Our target is a plant protein annotated as containing an N-terminal domain of the leucine-rich repeat type, and the sequence here may be just one domain of it. The site combines an exposed strand edge with neighbouring loops and a short helical stretch.

The target sequence: MRLLFFYVFFVGLKPSLATNILGNETDVIALLRFKESISNDPYGVLSSWNASSHFCNWHGITCSIKHQRVQQLSLQQCQLHGTISPYIGNLSFLRTLNLASNSFYGEIPGR

The starting design, an 80-residue minibinder: MKKKFYSAKELVEYLVENGIGGIKKPEDVYIKFDEKTNILEIFNEDGRKLILSIKEEDKEEMLKDLEKLDAEGKLKYLKN

Here is the predicted structure of the unmutated complex.
């Protein structure tokens, strides 16, 4: 079962509780889709991206203080391989996406 | 053959199509490229930005594309 389906299934009866644990639902989904687009994470930097904490506490994530929405996603120099998920476009508060010193350019996402 | 982001045009089109960085039109895009570090910065006037590394093998083609698109008014390539 994917984390997204577990998130929706497990907390579907009390959406406000899921938001308190993980954060804004739109941002959580976008971040997990981005994690799914990563084909190699040799340093395991995305291992902190899970349901045990609010996404504002995930590695590389900085949130706006007022809105608690993703404002910066920084994963530079992590030797990541993958594509930039189109779901990143749903991070409507995002101001900086820093993927420098990784292998993201040169691939179109998916199929 | 697999399609890749060989060109700045294709990358910018992908960003616009998917709303990444809040870019509405390709011609509203500013691009900086640091040839020493191979770091590409893509941003718009409201300051939202994407920062990537370009593979050394793609560098020459990327630079040609940036200069061409800038000359055609389809983006703004900010040279150092």
């Amino acid at each position: 079962m994917r984390l997204l389906f577990f998130y929706v299934f497990f907390v579907g009866l009390k959406p406000s509780l899921a938001t308190n644990i993980l954060g804004n639902e739109t941002d959580v989904i976008a971040l997990l889709r981005f994690k799914e687009s990563i084909s190699n994470d040799p340093y395991g930097v995305l291992s902190s991206w899970n349901a045990s904490s609010h996404f504002c506490n995930w590695h590389g994530i900085t949130c706006s203080i007022k809105h608690q929405r993703v404002q910066q996603l920084s994963l530079q120099q992590c030797q990541l391989h993958g594509t930039i998920s189109p779901y990143i476009g749903n991070l409507s508060f995002l101001r900086t996406l820093n993927l420098a010193s990784n292998s993201f350019y040169g691939e179109i996402p998916g199929r | 053959m697999k399609k890749k982001f060989y060109s700045a045009k294709e990358l910018v089109e992908y960003l616009v199509e998917n709303g990444i960085g809040g870019i509405k039109k390709p011609e509203d895009v500013y691009i900086k490229f640091d040839e020493k570090t191979n770091i590409l910065e893509i941003f718009n006037e409201d300051g939202r930005k994407l920062i990537l590394s370009i593979k050394e093998e793609d560098k020459e083609e990327m630079l040609k594309d940036l200069e061409k698109l800038d000359a055609e008014g389809k983006l703004k390539y900010l040279k150092n």

Every structure here is computed, and every verdict on binding comes from assessing those predicted interfaces, with nothing measured.

At the start, the binder's third strand pairs with the target backbone from R95 to A100. Its first helix faces target I84, P86 and P109, and its N-terminal loop lies against target Y105, G106 and I108. Edits are always in the binder.

## Variant 1: E10F+Y14F

E10F+Y14F, both in the first helix, is predicted to be very harmful. Position 10 goes from no steady contact to resting on target G106 and I108. Position 14 trades its hydrogen bond to the target's I84 backbone, and its contact with P109, for packing against I84 and P86. The pose also shifts, so these reasonable-looking contacts are a poor guide to the result. We keep the start.

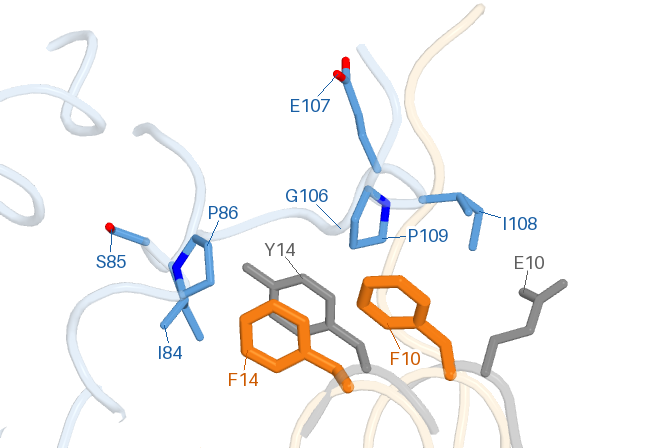
Y14F and E10F near target I84, P86, G106 and I108, with old side chains gray, new ones orange and target residues blue. Dashes in these pictures mark polar contacts in a single prediction; a bond that most other predictions lack is treated as absent in the text.

## Variant 2: E10F+G21L

E10F+G21L outperforms the start in silico. F10 again covers target G106 and I108, while L21, in a loop, just grazes target L94. The binder's N-terminus gains backbone hydrogen bonds to target G106 and I108. Added nonpolar contact may help, though neither edit is isolated. This becomes the running best.

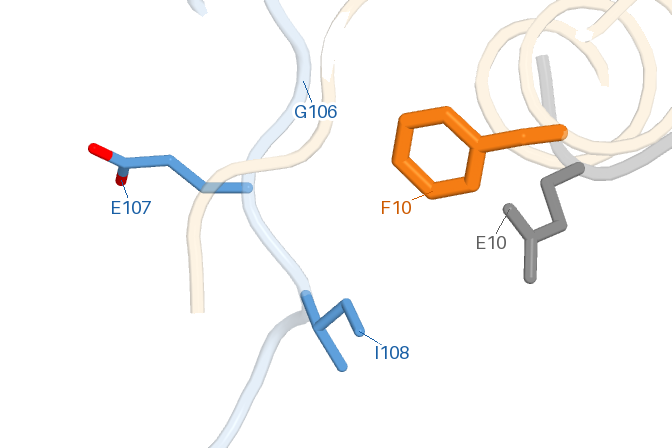
E10F beside target G106, E107 and I108.

## Variant 3: Y14F+F33L

Y14F+F33L is predicted to be helpful, and both edits carry forward. Without its hydroxyl, F14 settles against target I84 and P86, and binder Y6 now hydrogen-bonds to the I84 backbone. Position 33, in the first strand, has no steady target contact either way. Notice that we now hold both edits of variant 1, so their effect apparently depends on the surrounding sequence.

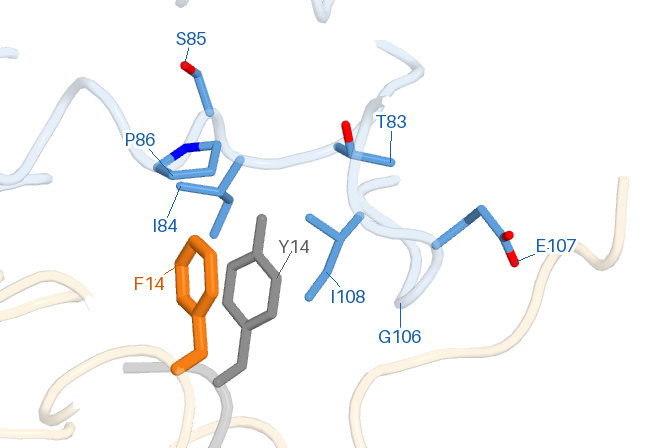
Y14F among target I84, P86 and G106.

## Variant 4: E13A+N18F

With E13A+N18F, the prediction is essentially unchanged. Neither side chain at helix position 13 holds a target contact, and F18 lies on target P86 just as the asparagine does. The ring finds no new partner, and the running best stays.

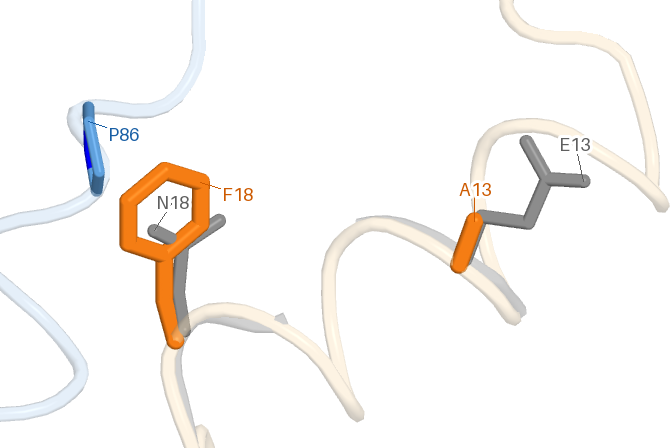
N18F and E13A, shown with target P86.

## Variant 5: K2R+F14L

K2R+F14L is predicted to be harmless, without earning a place. Position 2 goes from brushing target E107 to a backbone hydrogen bond with I108. L14 keeps the contacts with target I84 and P86, suggesting that an aliphatic side chain can serve here too.

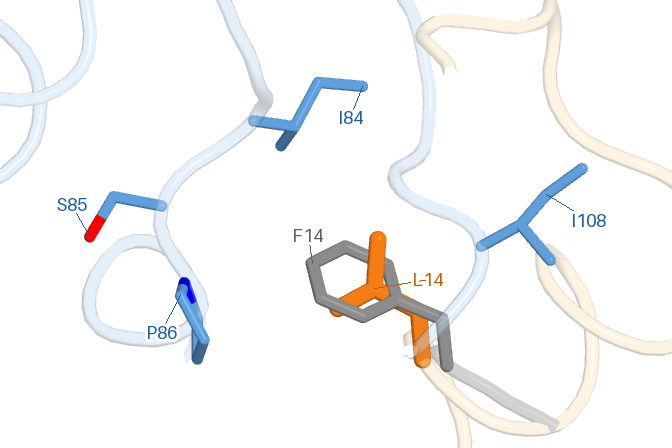
F14L next to target I84, P86 and I108.

## Variant 6: Y6R+I20Y

Y6R+I20Y underperforms in silico and is set aside. Y6, in the N-terminal loop, packs against target I84 and F104 to G106 and makes hydrogen bonds there; arginine retains none of this. Y20 keeps target I88 but exchanges G89 for L97. The pose moves and binder F14 leaves target P86, so the cost may be spread around.

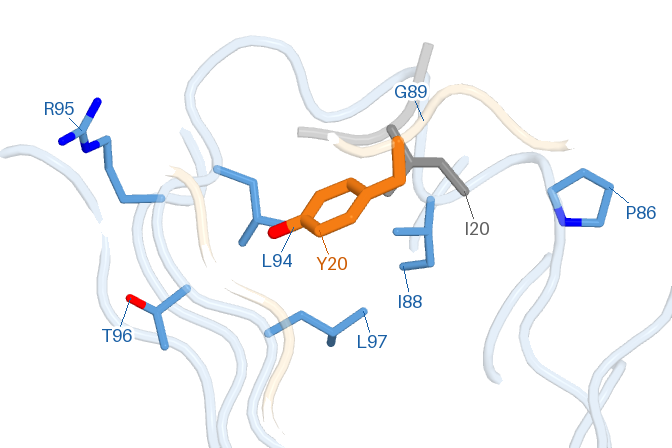
I20Y near target I88, G89 and L97.

## Variant 7: F10G+I51F

F10G+I51F comes out about level in silico, so we keep the running best. F10 only skims target G106 by this stage, which may be why its ring can go. In the pairing strand, F51 adds contact with target T96 and preserves the backbone hydrogen bonds to L97, L99 and A100.

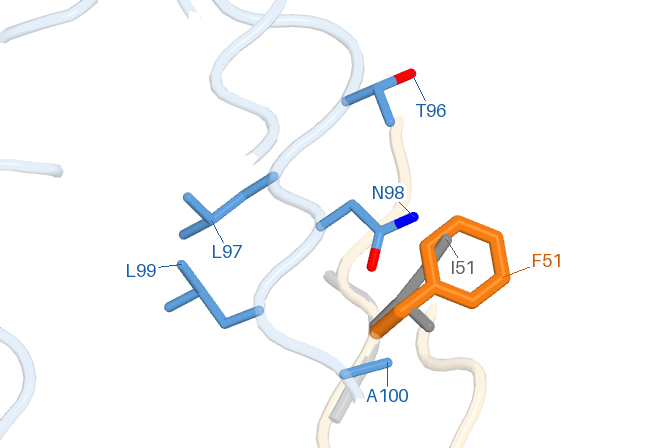
I51F along the target stretch from T96 to A100.

## Variant 8: Y6F+F14Q

Y6F+F14Q is predicted to be strongly harmful and is dropped. F6 still touches target Y105 and G106, but loses the tyrosine's hydrogen bonds and its packing on I84 and F104. Polar Q14 leaves target I84 and P86 for I108. Binder L52 also comes off I84, so poorer coverage of that hydrophobic residue is a plausible cause.

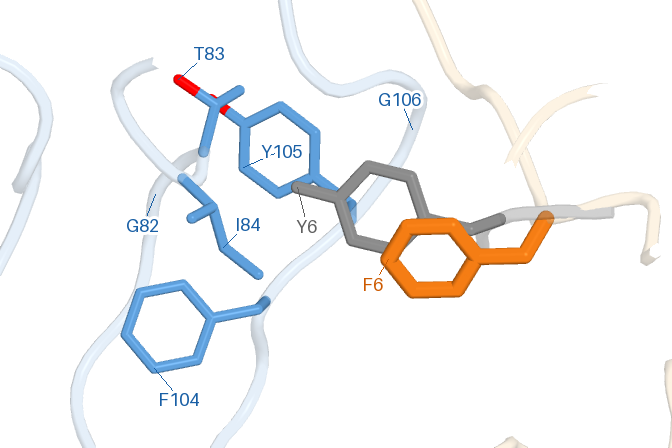
Y6F beside target I84, F104, Y105 and G106.

## Variant 9: F5M+I51R

For F5M+I51R, the prediction is neutral, and neither edit is kept. Loop position 5 makes only glancing contact before and after. R51 adds hydrogen bonds to target Q76 and N98 and keeps the strand pairing. Backbone bonds need no particular side chain, which probably explains why even a charge fits.

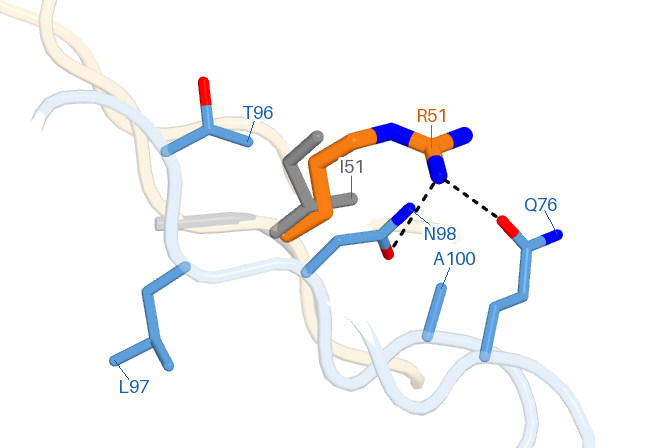
I51R with target Q76, N98 and A100.

## Variant 10: Y6F+I20K

Y6F+I20K underperforms badly in silico. This time F6 keeps the tyrosine's packing and loses only its hydrogen bonds. K20 gives up hydrophobic target I88 and hydrogen-bonds to the P86 backbone, while binder N18, R48 and L52 lose contacts. The missing hydroxyl or the new charge could be responsible, and we take neither.

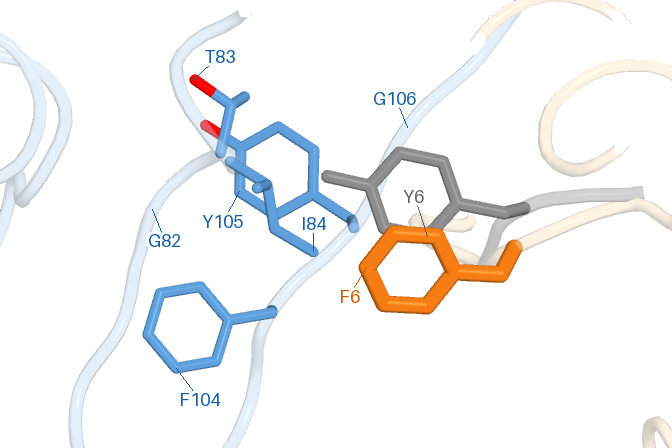
Y6F facing target I84 and F104 to G106.

## Variant 11: F10V+I51L

F10V+I51L is predicted to be harmless but no advance, so the running best stands. V10 loses the faint touch on target G106, and L51 reproduces the isoleucine's contacts. Binder Y6 lets go of target I84 with no net penalty, so that hydrogen bond appears dispensable here.

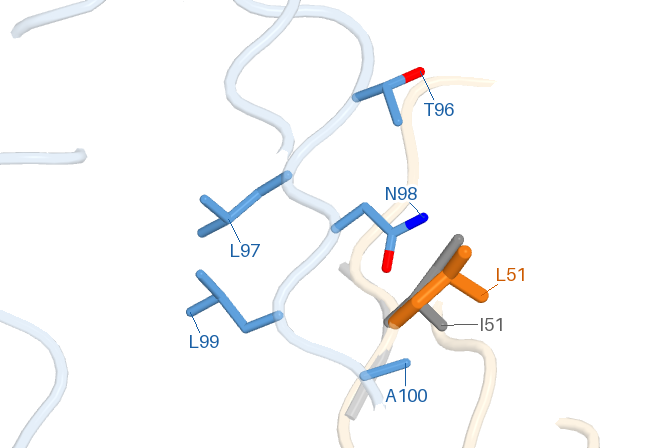
I51L against target T96 to A100.

## Variant 12: F14Y+K49L

F14Y+K49L is predicted to be harmful and is not kept. Y14 regains its hydrogen bond to the target's I84 backbone, but stops packing on I84 and P86, and binder Y6 loses I84. L49 keeps the strand pairing while losing target T96. The restored hydrogen bond seemingly cannot make up for these losses.

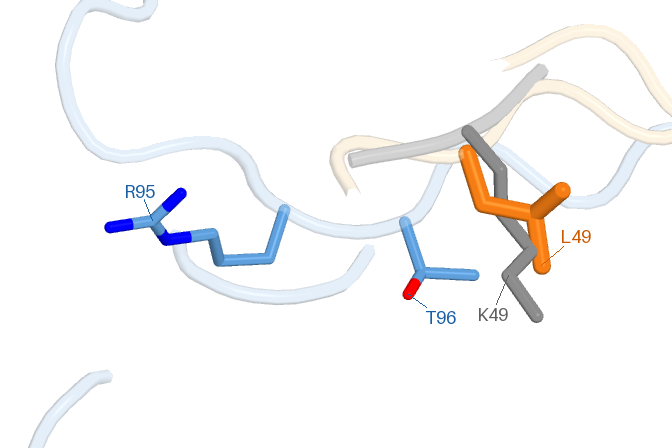
K49L near target R95 and T96.

## Variant 13: Y6M+K49F

In silico, Y6M+K49F underperforms, leaving the running best in place. M6 merely brushes target F104, and binder K4 loses its backbone bond to target G106. F49 preserves the lysine's contacts. The contact losses point to the N-terminal loop, although removing the lysine's charge could matter too.

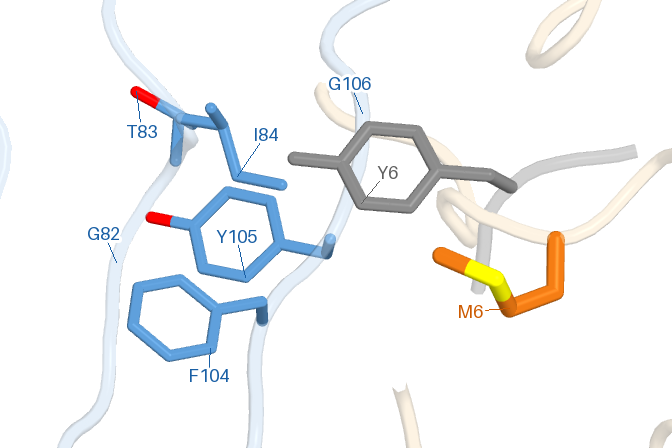
Y6M alongside target I84, F104, Y105 and G106.

## Variant 14: Y6T+N18F

Y6T+N18F outperforms the running best in silico and replaces it. T6 has no steady target contact, and the loop rearranges: binder K2 meets target T83, K3 bonds to the G106 backbone and K4 lies on Y105. F18 now spans target P86 and I108, and binder E13 and E17 form salt bridges with target R111.

Similar loop contacts appear in variant 6, and F18 appears in variant 4, with no benefit in either. The gain may therefore depend on the combination. Y6 is evidently replaceable in this setting.

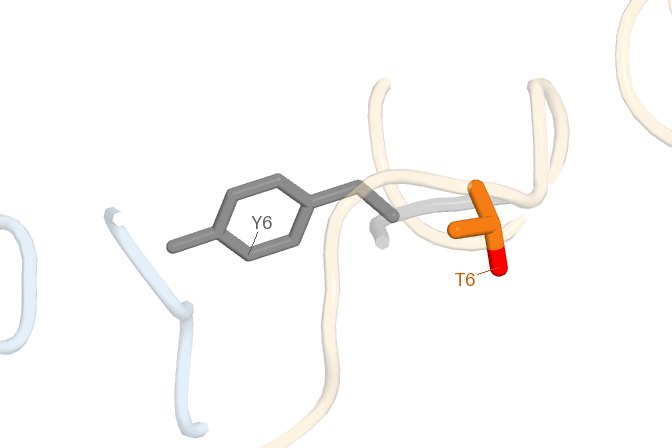
Y6T, with the old binder laid onto the new pose and no target residue near enough to draw.

## Variant 15: K4V+E13L

K4V+E13L is predicted to be severely harmful, and we discard it. V4 moves from target Y105 to G106, and binder K2, K3 and F10 lose contacts. L13 cannot form the salt bridge to target R111. Unlike in variant 4, the glutamate now has a partner, which may make removing it costly.

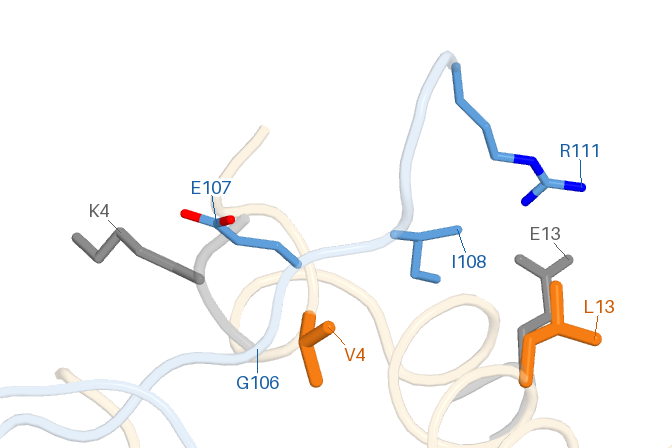
K4V and E13L with target G106, I108 and R111, the old binder laid onto the new pose.

## Variant 16: E13Q+F14H

E13Q+F14H underperforms by a wide margin in silico and is dropped. Neutral Q13 loses target R111, and so does binder E17. H14 hydrogen-bonds to the target's I84 backbone but gives up the phenylalanine's packing on I84 and G106 to I108. Lost charge pairing and lost nonpolar contact could both contribute.

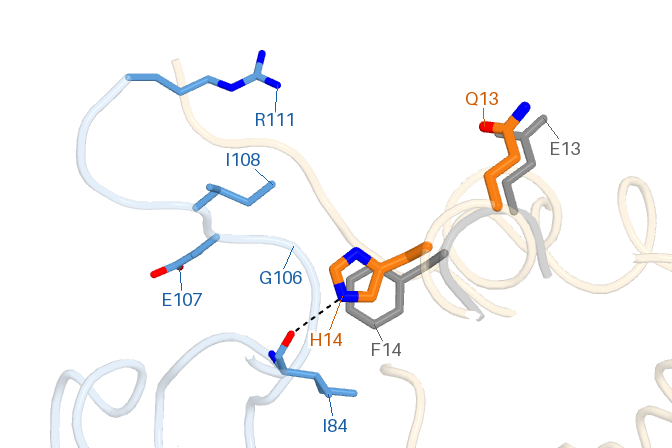
F14H and E13Q near target I84, I108 and R111.

## Variant 17: L21F+L50N

The prediction for L21F+L50N is that it is very harmful. F21 still touches target L94, N50 still touches target L97, and only binder F14's contact with target E107 disappears. These contacts do not explain so large a drop. A polar amide against leucine may be a poor match, or the ring may be too bulky.

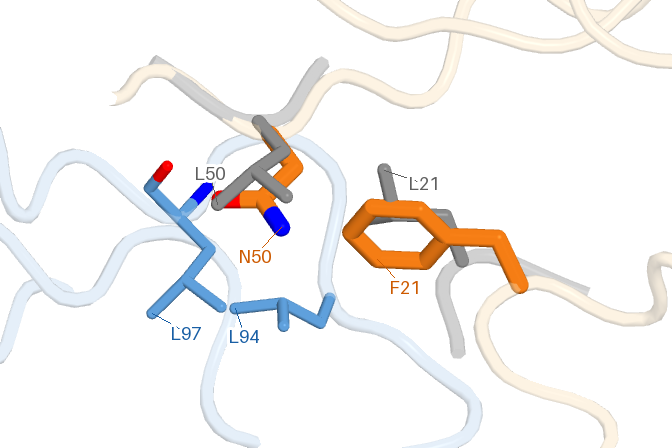
L21F and L50N beside target L94 and L97.

## What the predictions favor

The best design overall is variant 14, which far outperforms the start in silico and has a confidently predicted interface. It carries Y6T+E10F+Y14F+N18F+G21L+F33L.

Its sequence: MKKKFTSAKFLVEFLVEFGILGIKKPEDVYIKLDEKTNILEIFNEDGRKLILSIKEEDKEEMLKDLEKLDAEGKLKYLKN

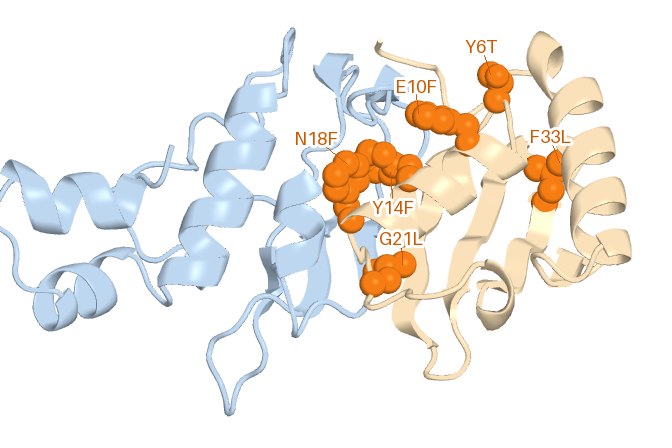
The whole final complex, with the target pale blue, the binder pale orange and side chains that differ from the start as orange spheres.

Because edits come in pairs, preferences at single positions remain inferences. The predictions favor a binder strand, positions 49 to 51, paired with the target backbone from R95 to A100. Position 51 accepts aliphatic, aromatic and positively charged side chains, whereas keeping K49 and a hydrophobic L50 looks safer.

They also favor a nonpolar helix face over target I84, P86 and G106 to I108, with phenylalanine or leucine at 14 and, alongside T6, phenylalanine at 18. Position 10 is tolerant where its contact is slight. In the final arrangement, glutamates at 13 and 17 meet target R111, L21 rests on target L94, and binder residues 2 to 5 lie along target T83, I84 and F104 to G106.

The things to avoid, on these predictions, are polar groups at 14 or 50, tyrosine or lysine at 20, extra bulk at 21, and removing E13 or K4 once they engage R111 and Y105.